Mutating a nanobody against a DUF2190 family protein

The target is a bacterial DUF2190 family protein, or possibly one domain of it: MKTFVQVGDILDFIAPAGGVVAGAGYIHGVAFAVAAANAVEGDPYAGIVEGVVSLPKATGAIGEGALVYWDAAAKNVTTTATSNKKIGYATMAQASGDGSVNVKLVPNV

The starting binder is a nanobody, numbered sequentially along its chain: EVQLVESGGGLVQAGGSLRLSCVASGIDISGSLNAWYRQPPGNERDWVATIYLGYPFYADSVKGRFTVSRDNAKNTLYLQMNSLEPEDTATYYCWDNLSNIWGQGTLVTVSS

Computed backbone of the complex, before any changes:
Amino acid sequence: MKTFVQVGDILDFIAPAGGVVAGAGYIHGVAFAVAAANAVEGDPYAGIVEGVVSLPKATGAIGEGALVYWDAAAKNVTTTATSNKKIGYATMAQASGDGSVNVKLVPNV
Amino acid sequence: EVQLVESGGGLVQAGGSLRLSCVASGIDISGSLNAWYRQPPGNERDWVATIYLGYPFYADSVKGRFTVSRDNAKNTLYLQMNSLEPEDTATYYCWDNLSNIWGQGTLVTVSS
Repeated sequence: MKTFVQVGDILDFIAPAGGVVAGAGYIHGVAFAVAAANAVEGDPYAGIVEGVVSLPKATGAIGEGALVYWDAAAKNVTTTATSNKKIGYATMAQASGDGSVNVKLVPNV
Repeated sequence: EVQLVESGGGLVQAGGSLRLSCVASGIDISGSLNAWYRQPPGNERDWVATIYLGYPFYADSVKGRFTVSRDNAKNTLYLQMNSLEPEDTATYYCWDNLSNIWGQGTLVTVSS
């Protein structure tokens, strides 16, 4: 298979200012990735771009199947679209006070 | 009941080896992002290793010495620790991303 490069569930990105922390989410252009490892600024890191991950959640209930967005300033998941990056949908309902939400990451541009 | 239970910690001489286990019950960890963290005495919890879809990732301080693996049939996460150093002394915790639960930890003490 001469044109296949890799599966594409995990991609290499360059860690932004401040570095990356394993399990946290980061925006790279149109991509959203969850860091698989810690890395310092300027180093390559493995970013998870597909699959289901648990991420910190903003206050507010999220319904099963709801579209969700990443708020880069707050570093959490919200249902508010304005100024936030669409990242996928919630795989289960979460109460307003719950601290995390499971997100099916949907590659989109 | 959903839980993660670590085992395999203990006292070991510098240069020695230990294998930690983390048995998951009530959840299937095979599709999740799993990680090992450690908390040295009097310090914050540090990331050690991650495994996702069979791809392992390591902190620089343990790379080449530690190996993370998962046995999906046994629903168990492992950490093989070789060439142990006194600086590896810590309580080791396993973590499952999808359930967002931690184990209670297993103590590893590396004597000089």

All structures and binding outcomes here are computed predictions, not assay results.

1. The binder's Leu33, in CDR1, rests against the target's Ile48. Could arginine in place of Leu33 weaken the interaction?

Prediction: Yes, it likely weakens it greatly. No reliable binding pose emerges, perhaps because a long, charged side chain suits this nonpolar spot poorly. The starting design remains the incumbent, the best so far, on which each variant is built and against which it is judged.

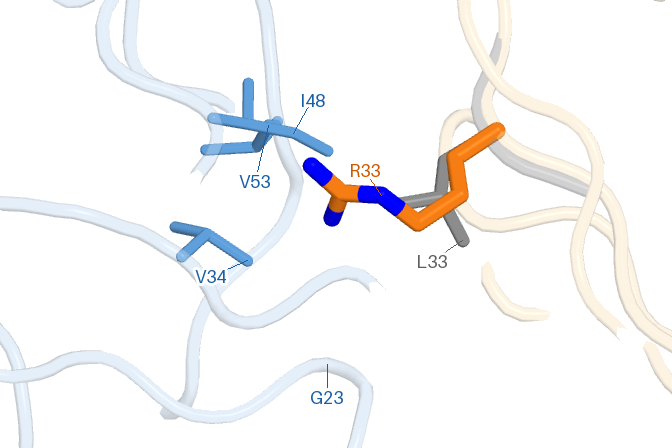
Arginine (orange) in place of Leu33 (gray), overlaid on the earlier pose, with the target's Gly23, Val34, Ile48 and Val53 in blue. These views use one predicted model apiece and draw its polar contacts as dashes; the text follows the consensus of the predictions, so the two can differ.

2. Tyr52, in the binder's CDR2, packs against the target's Ile10 and Ile48 and hydrogen-bonds to its Glu50 backbone. Is binding worse or better with asparagine in place of Tyr52?

Prediction: Much worse. The model cannot place the binder with confidence. Asparagine can form hydrogen bonds, but probably lacks the reach and broad nonpolar face of tyrosine.

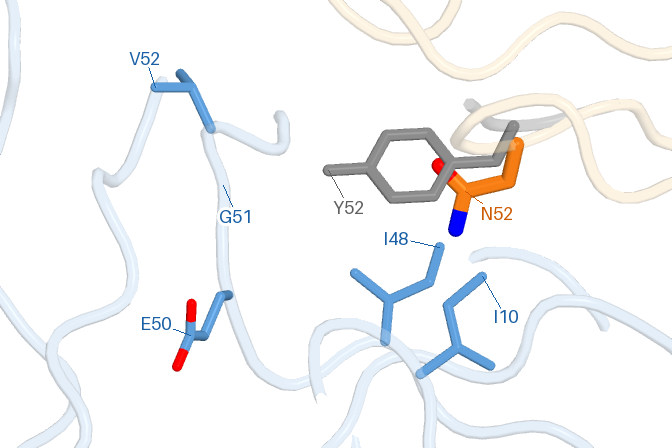
Asparagine in place of Tyr52, overlaid on the earlier pose, near the target's Ile10, Ile48 and Glu50.

3. The binder's Asn34, in CDR1, has no lasting target contact, and its Asn100, in CDR3, grazes the target's Ser54 and Ser100. How does binding shift, if at all, with threonine in place of Asn34 and glutamine in place of Asn100?

Prediction: It shifts upward, and this variant becomes the incumbent. Thr34 makes no steady contact either, while the longer Gln100 settles against the target's Ser54. The binder's Leu98 loses a backbone hydrogen bond to the target's Asn102. Glutamine's reach may help, but neither mutation can be credited alone.

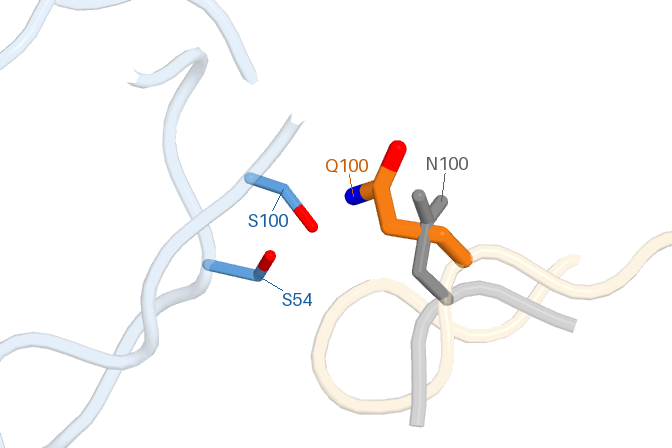
Glutamine in place of Asn100, beside the target's Ser54 and Ser100.

4. The binder's Gly54, in CDR2, makes no steady contact with the target. Can I order arginine in place of Gly54 without worrying about losing binding?

Prediction: Yes, binding should improve, and Arg54 joins the incumbent. The arginine has no steady contact either, though the binder's Leu33 now also meets the target's Ala36. The contacts do not clearly explain the gain; replacing a flexible glycine might steady the loop.

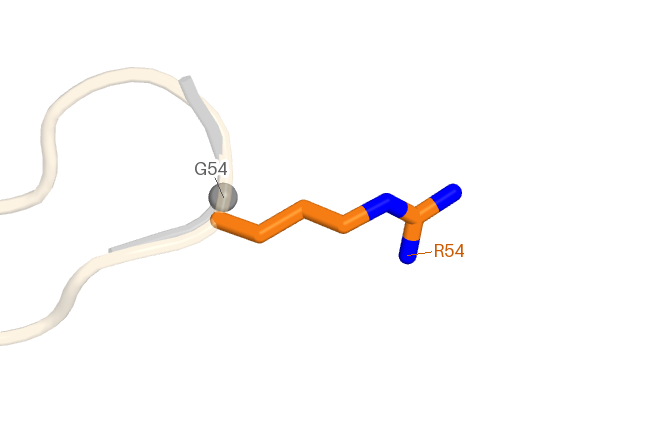
Arginine in place of Gly54, with no target residue close enough to be drawn.

5. Thr50, in the binder's CDR2, sits against the target's Ala36 and hydrogen-bonds to its backbone. Would tryptophan in place of Thr50 make the binder better?

Prediction: Probably not; it looks far worse. No dependable pose is found. Threonine offers a hydroxyl at close range, and the bulky indole probably cannot fit so near the target's main chain.

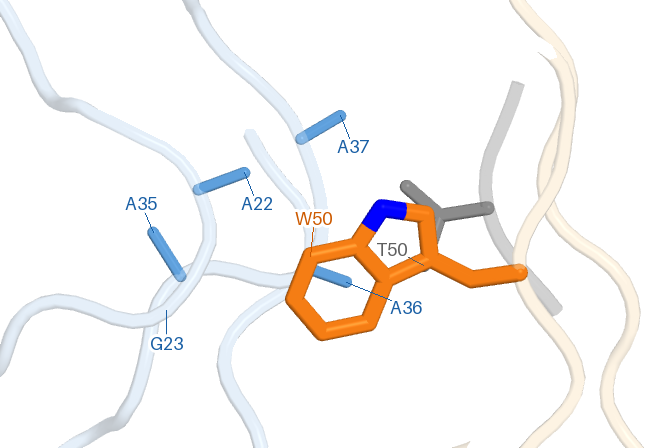
Tryptophan in place of Thr50, by the target's Ala22, Gly23, Ala36 and Ala37.

6. The binder's Tyr52 touches the target's Ile10, Ile48 and Glu50 backbone, while its Trp95, in CDR3, only brushes the target's Gly23. Does glutamine in place of Tyr52, with glutamate in place of Trp95, improve binding?

Prediction: No, it makes binding much worse. The binder's placement becomes uncertain. Losing the tyrosine ring could be enough, as the asparagine variant suggests, but swapping tryptophan for a charged residue may add its own cost.

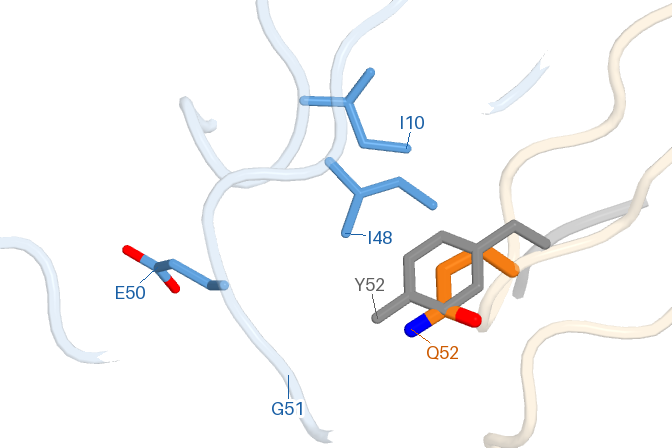
Glutamine in place of Tyr52, near the target's Ile10, Ile48 and Glu50.

7. The binder's Tyr52 combines packing on the target's Ile10 and Ile48 with a hydrogen bond to its Glu50 backbone. Could isoleucine in place of Tyr52 weaken the interaction?

Prediction: Yes, it likely weakens it severely. The modelled complex has no trustworthy arrangement. Being hydrophobic is apparently not enough here: isoleucine is shorter, is not flat, and has no hydroxyl to offer the backbone.

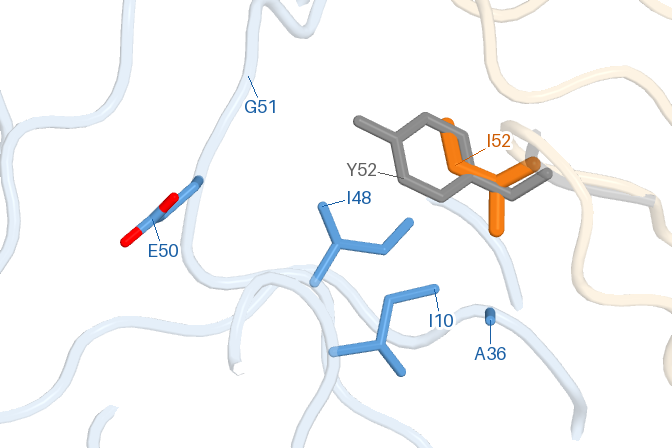
Isoleucine in place of Tyr52, with the target's Ile10, Ala36, Ile48 and Glu50.

8. In the incumbent, the binder's Leu33 lies against the target's Ala36 and Ile48. Is binding worse or better with tyrosine in place of Leu33?

Prediction: Far worse. Tyr33 keeps Ile48, leaves Ala36, and both packs on the target's Gly23 and hydrogen-bonds to its backbone. The binder's framework Trp47 gains the target's Ala22, but its Thr50 stops packing on Ala36. The ring may nudge the binder out of a close fit, at a cost the new hydrogen bond does not repay.

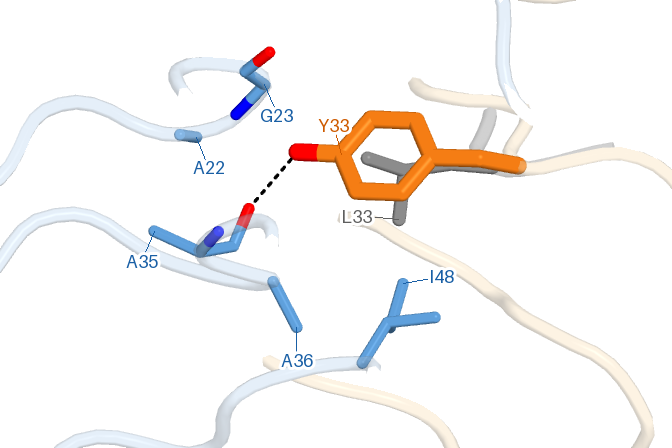
Tyrosine in place of Leu33, among the target's Ala22, Gly23, Ala36 and Ile48.

9. In the binder's CDR3, Ser99 has no steady target contact and Gln100 leans on the target's Ser54. How does binding shift, if at all, with glycine in place of Ser99 and asparagine in place of Gln100?

Prediction: It hardly shifts, so the incumbent stays. Gly99 has no steady contact, and Asn100 again just skims the target's Ser54 and Ser100. Unless the glycine compensates, glutamine's packing seems to matter little, which is a reason not to credit it alone for the gain in variant 3.

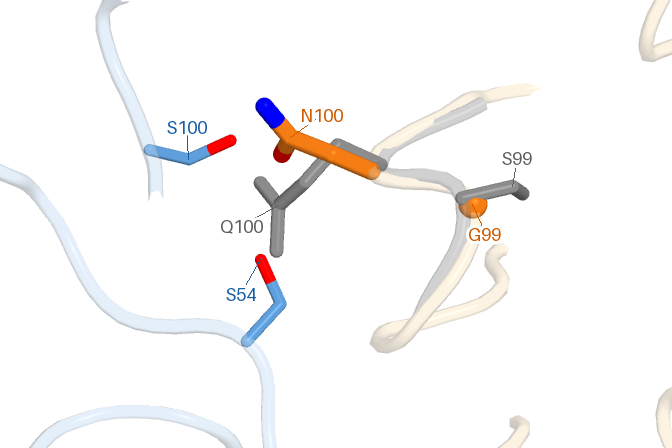
Asparagine in place of Gln100 and glycine in place of Ser99, with the target's Ser54 and Ser100.

10. The binder's Tyr52 contacts the target's Ile10, Ile48 and Glu50 backbone, and its Leu98, in CDR3, covers the target's Val52 and Val53. Can I order lysine in place of both Tyr52 and Leu98 without worrying about losing binding?

Prediction: No, binding likely drops steeply. No convincing pose remains. Both mutations bring a charge to nonpolar surface, where shedding water is costly, though their shares of the loss cannot be separated.

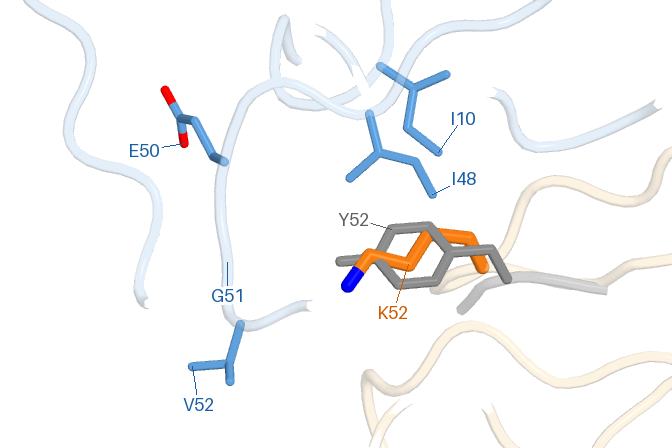
Lysine in place of Tyr52, near the target's Ile10, Ile48, Glu50 and Val52.

11. The binder's Leu33 touches the target's Ala36 and Ile48. Would isoleucine in place of Leu33 make the binder better?

Prediction: Probably not; it looks worse. Ile33 holds Ile48 but loses Ala36. The binder's Trp47 picks up the target's Ala22, while Thr50 loses its packing on the target's Ala36 and Phe57 comes away from Ala37. Isoleucine matches leucine in size but branches nearer the backbone, so shape appears to matter here.

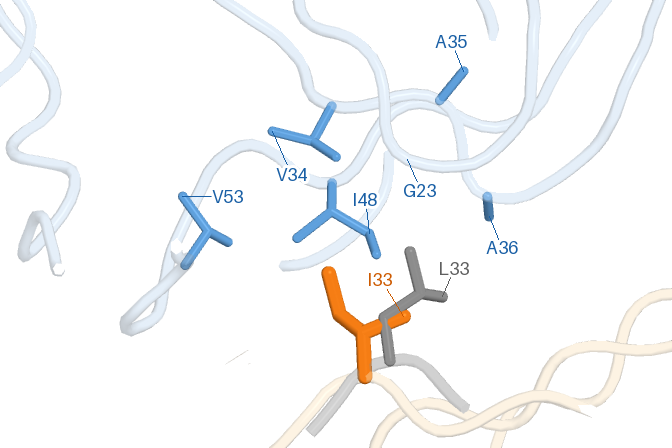
Isoleucine in place of Leu33, with the target's Gly23, Val34, Ala36 and Ile48.

12. The binder's Thr50 meets the target's Ala36 through packing and a backbone hydrogen bond. Does arginine in place of Thr50 improve binding?

Prediction: No, it makes binding far worse. The binder finds no well-defined position on the target. Arginine is a good hydrogen-bond donor but, like tryptophan, is probably too large for the space threonine fills.

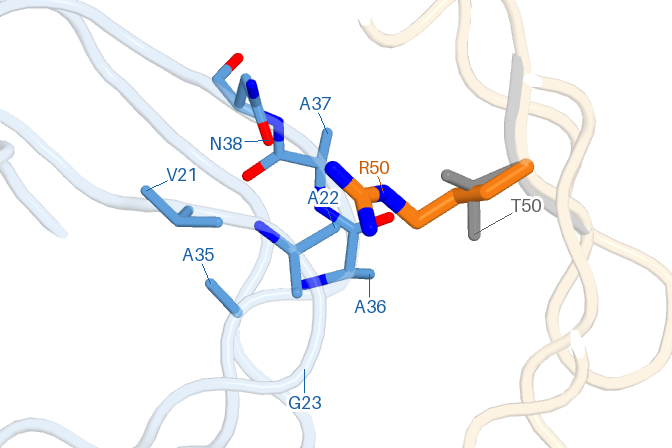
Arginine in place of Thr50, overlaid on the earlier pose, near the target's Ala22, Ala36, Ala37 and Asn38.

13. The binder's Leu33 nestles against the target's Ala36 and Ile48. Could phenylalanine in place of Leu33 weaken the interaction?

Prediction: Yes, it likely weakens it, though less than tyrosine does. Phe33 keeps both contacts and reaches the target's Ala22 and Gly23. The binder's Trp47 also gains Ala22, but its Phe57 loses the target's Ala37. Touching more surface need not mean fitting better, and the ring may unsettle the neighbouring packing.

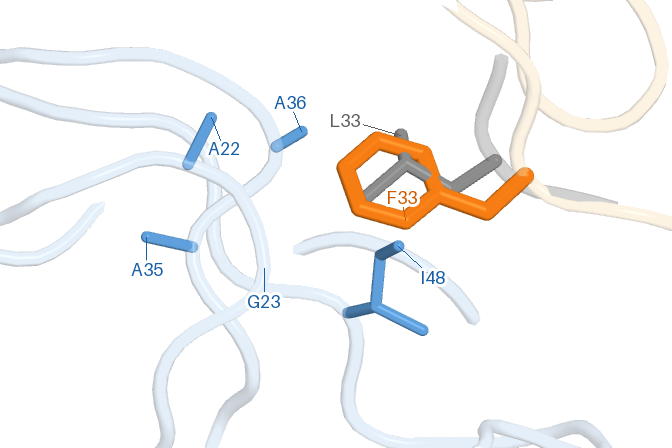
Phenylalanine in place of Leu33, among the target's Ala22, Gly23, Ala36 and Ile48.

14. The binder's Leu53, in CDR2, only grazes the target's Asp9, while its Leu98 rests on the target's Val52 and Val53. Is binding worse or better with aspartate in place of Leu53 and arginine in place of Leu98?

Prediction: Much worse. Asp53 has no steady contact, and Arg98 leaves the valines, merely skimming the target's Ser54 and Asn102. The binder's Leu33 loses the target's Ala36 and Ile48, and its Tyr52 loses the hydrogen bond to Glu50. Repulsion between the aspartates and the loss of hydrophobic packing are both plausible causes.

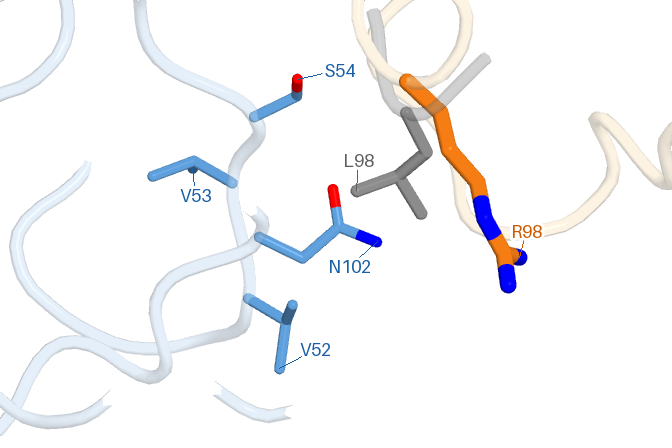
Arginine in place of Leu98, near the target's Val52, Val53, Ser54 and Asn102.

15. The binder's Tyr52 lies on the target's Ile10 and Ile48 and bonds to its Glu50 backbone. How does binding shift, if at all, with aspartate in place of Tyr52?

Prediction: It shifts sharply downward. The model settles on no reliable pose. As with the other replacements here, the ring is gone, and a negative charge near the target's Asp9 and Glu50 may compound the loss.

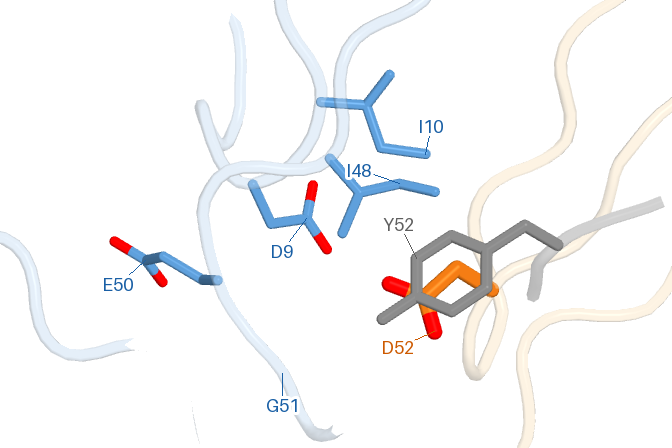
Aspartate in place of Tyr52, with the target's Asp9, Ile10, Ile48 and Glu50.

16. Phe57, in the binder's CDR2, spreads over the target's Ala36, Ala37 and Ala46. Can I order valine in place of Phe57 without worrying about losing binding?

Prediction: No, binding likely falls a long way. Val57 makes only glancing contact with those alanines. Their small methyl groups leave a shallow surface, which seems to need a large side chain from the binder to cover it.

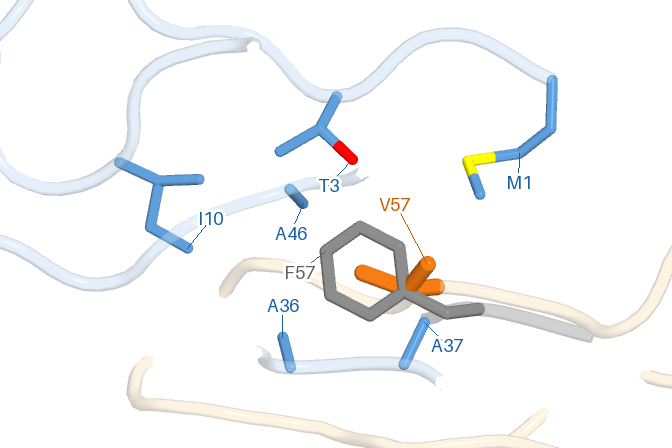
Valine in place of Phe57, facing the target's Ile10, Ala36, Ala37 and Ala46.

17. The binder's Leu53 makes only faint contact with the target's Asp9. Would arginine in place of Leu53 make the binder better?

Prediction: Probably, yes, and this variant becomes the incumbent. Arg53 packs against Asp9 and forms a salt bridge with it. The likely benefit is a long, positive side chain pairing with a carboxylate for which leucine has nothing to offer.

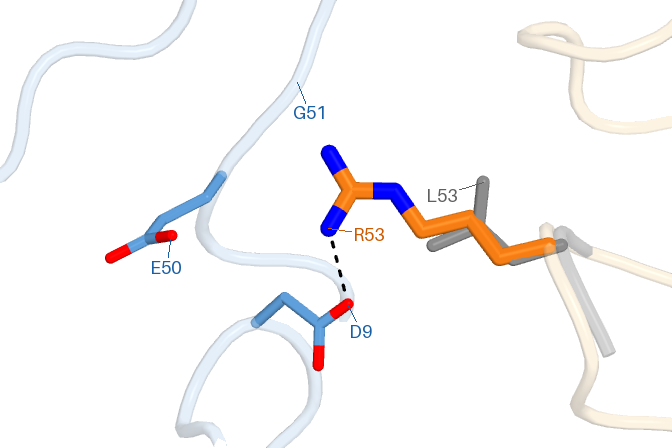
Arginine in place of Leu53, with the target's Asp9, Glu50 and Gly51.

18. The binder's Arg53 pairs with the target's Asp9, and its Phe57 now covers the target's Ile10, Ala36, Ala37 and Ala46. Does tyrosine in place of Arg53, with leucine in place of Phe57, improve binding?

Prediction: No, it makes binding far worse, and the incumbent stands. No credible pose is found. The variant gives up both the charge for the salt bridge and the ring over the alanines, and either loss could contribute.

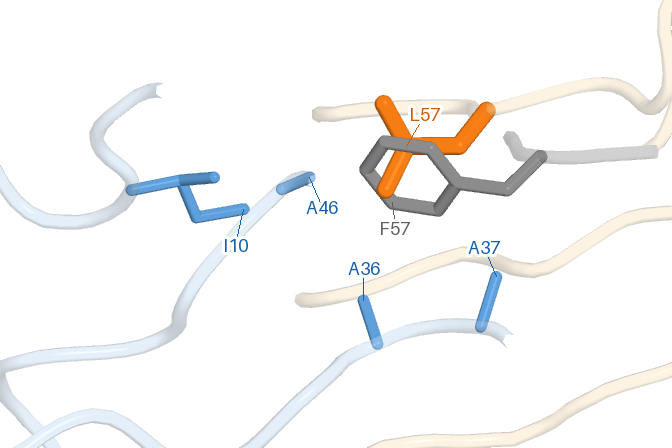
Leucine in place of Phe57, near the target's Ile10, Ala36, Ala37 and Ala46.

The best design overall is variant 17, which carries Thr34, Arg53, Arg54 and Gln100. It is predicted to bind far better than the starting nanobody, with a confidently modelled interface.

Its sequence is: EVQLVESGGGLVQAGGSLRLSCVASGIDISGSLTAWYRQPPGNERDWVATIYRRYPFYADSVKGRFTVSRDNAKNTLYLQMNSLEPEDTATYYCWDNLSQIWGQGTLVTVSS

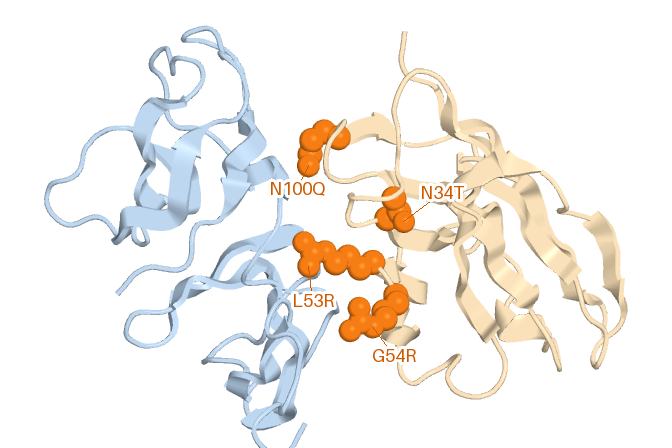
The final complex, with the target in pale blue, the binder in pale orange and the side chains that differ from the start as orange spheres.

What does this target want from a binder? The predictions favor closely fitted packing on its nonpolar surface, supported by hydrogen bonds to its backbone. On the binder, that means tyrosine at 52 for the target's Ile10, Ile48 and Glu50, a small threonine at 50 for Ala36, leucine at 33 for Ala36 and Ile48, and a broad phenylalanine at 57 for the alanine patch. Leucine at 98 appears to suit the target's Val52 and Val53, although its replacements come only alongside other mutations.

Beside this core, the predictions favor a positive side chain at binder position 53 to pair with the target's Asp9. Arg54, and Thr34 together with Gln100, also help, for less evident reasons. Other binder residues contribute contacts but are never varied: Trp47 lies on the target's Ala37 and Asn38, Tyr55 meets Ile10 and hydrogen-bonds to Asp9, and Asn97 bonds to the Ser54 backbone.

The predictions argue against bulk at binder position 50, rings or altered branching at 33, non-aromatic replacements at 52 or 57, and charges pressed against the target's hydrophobic surface.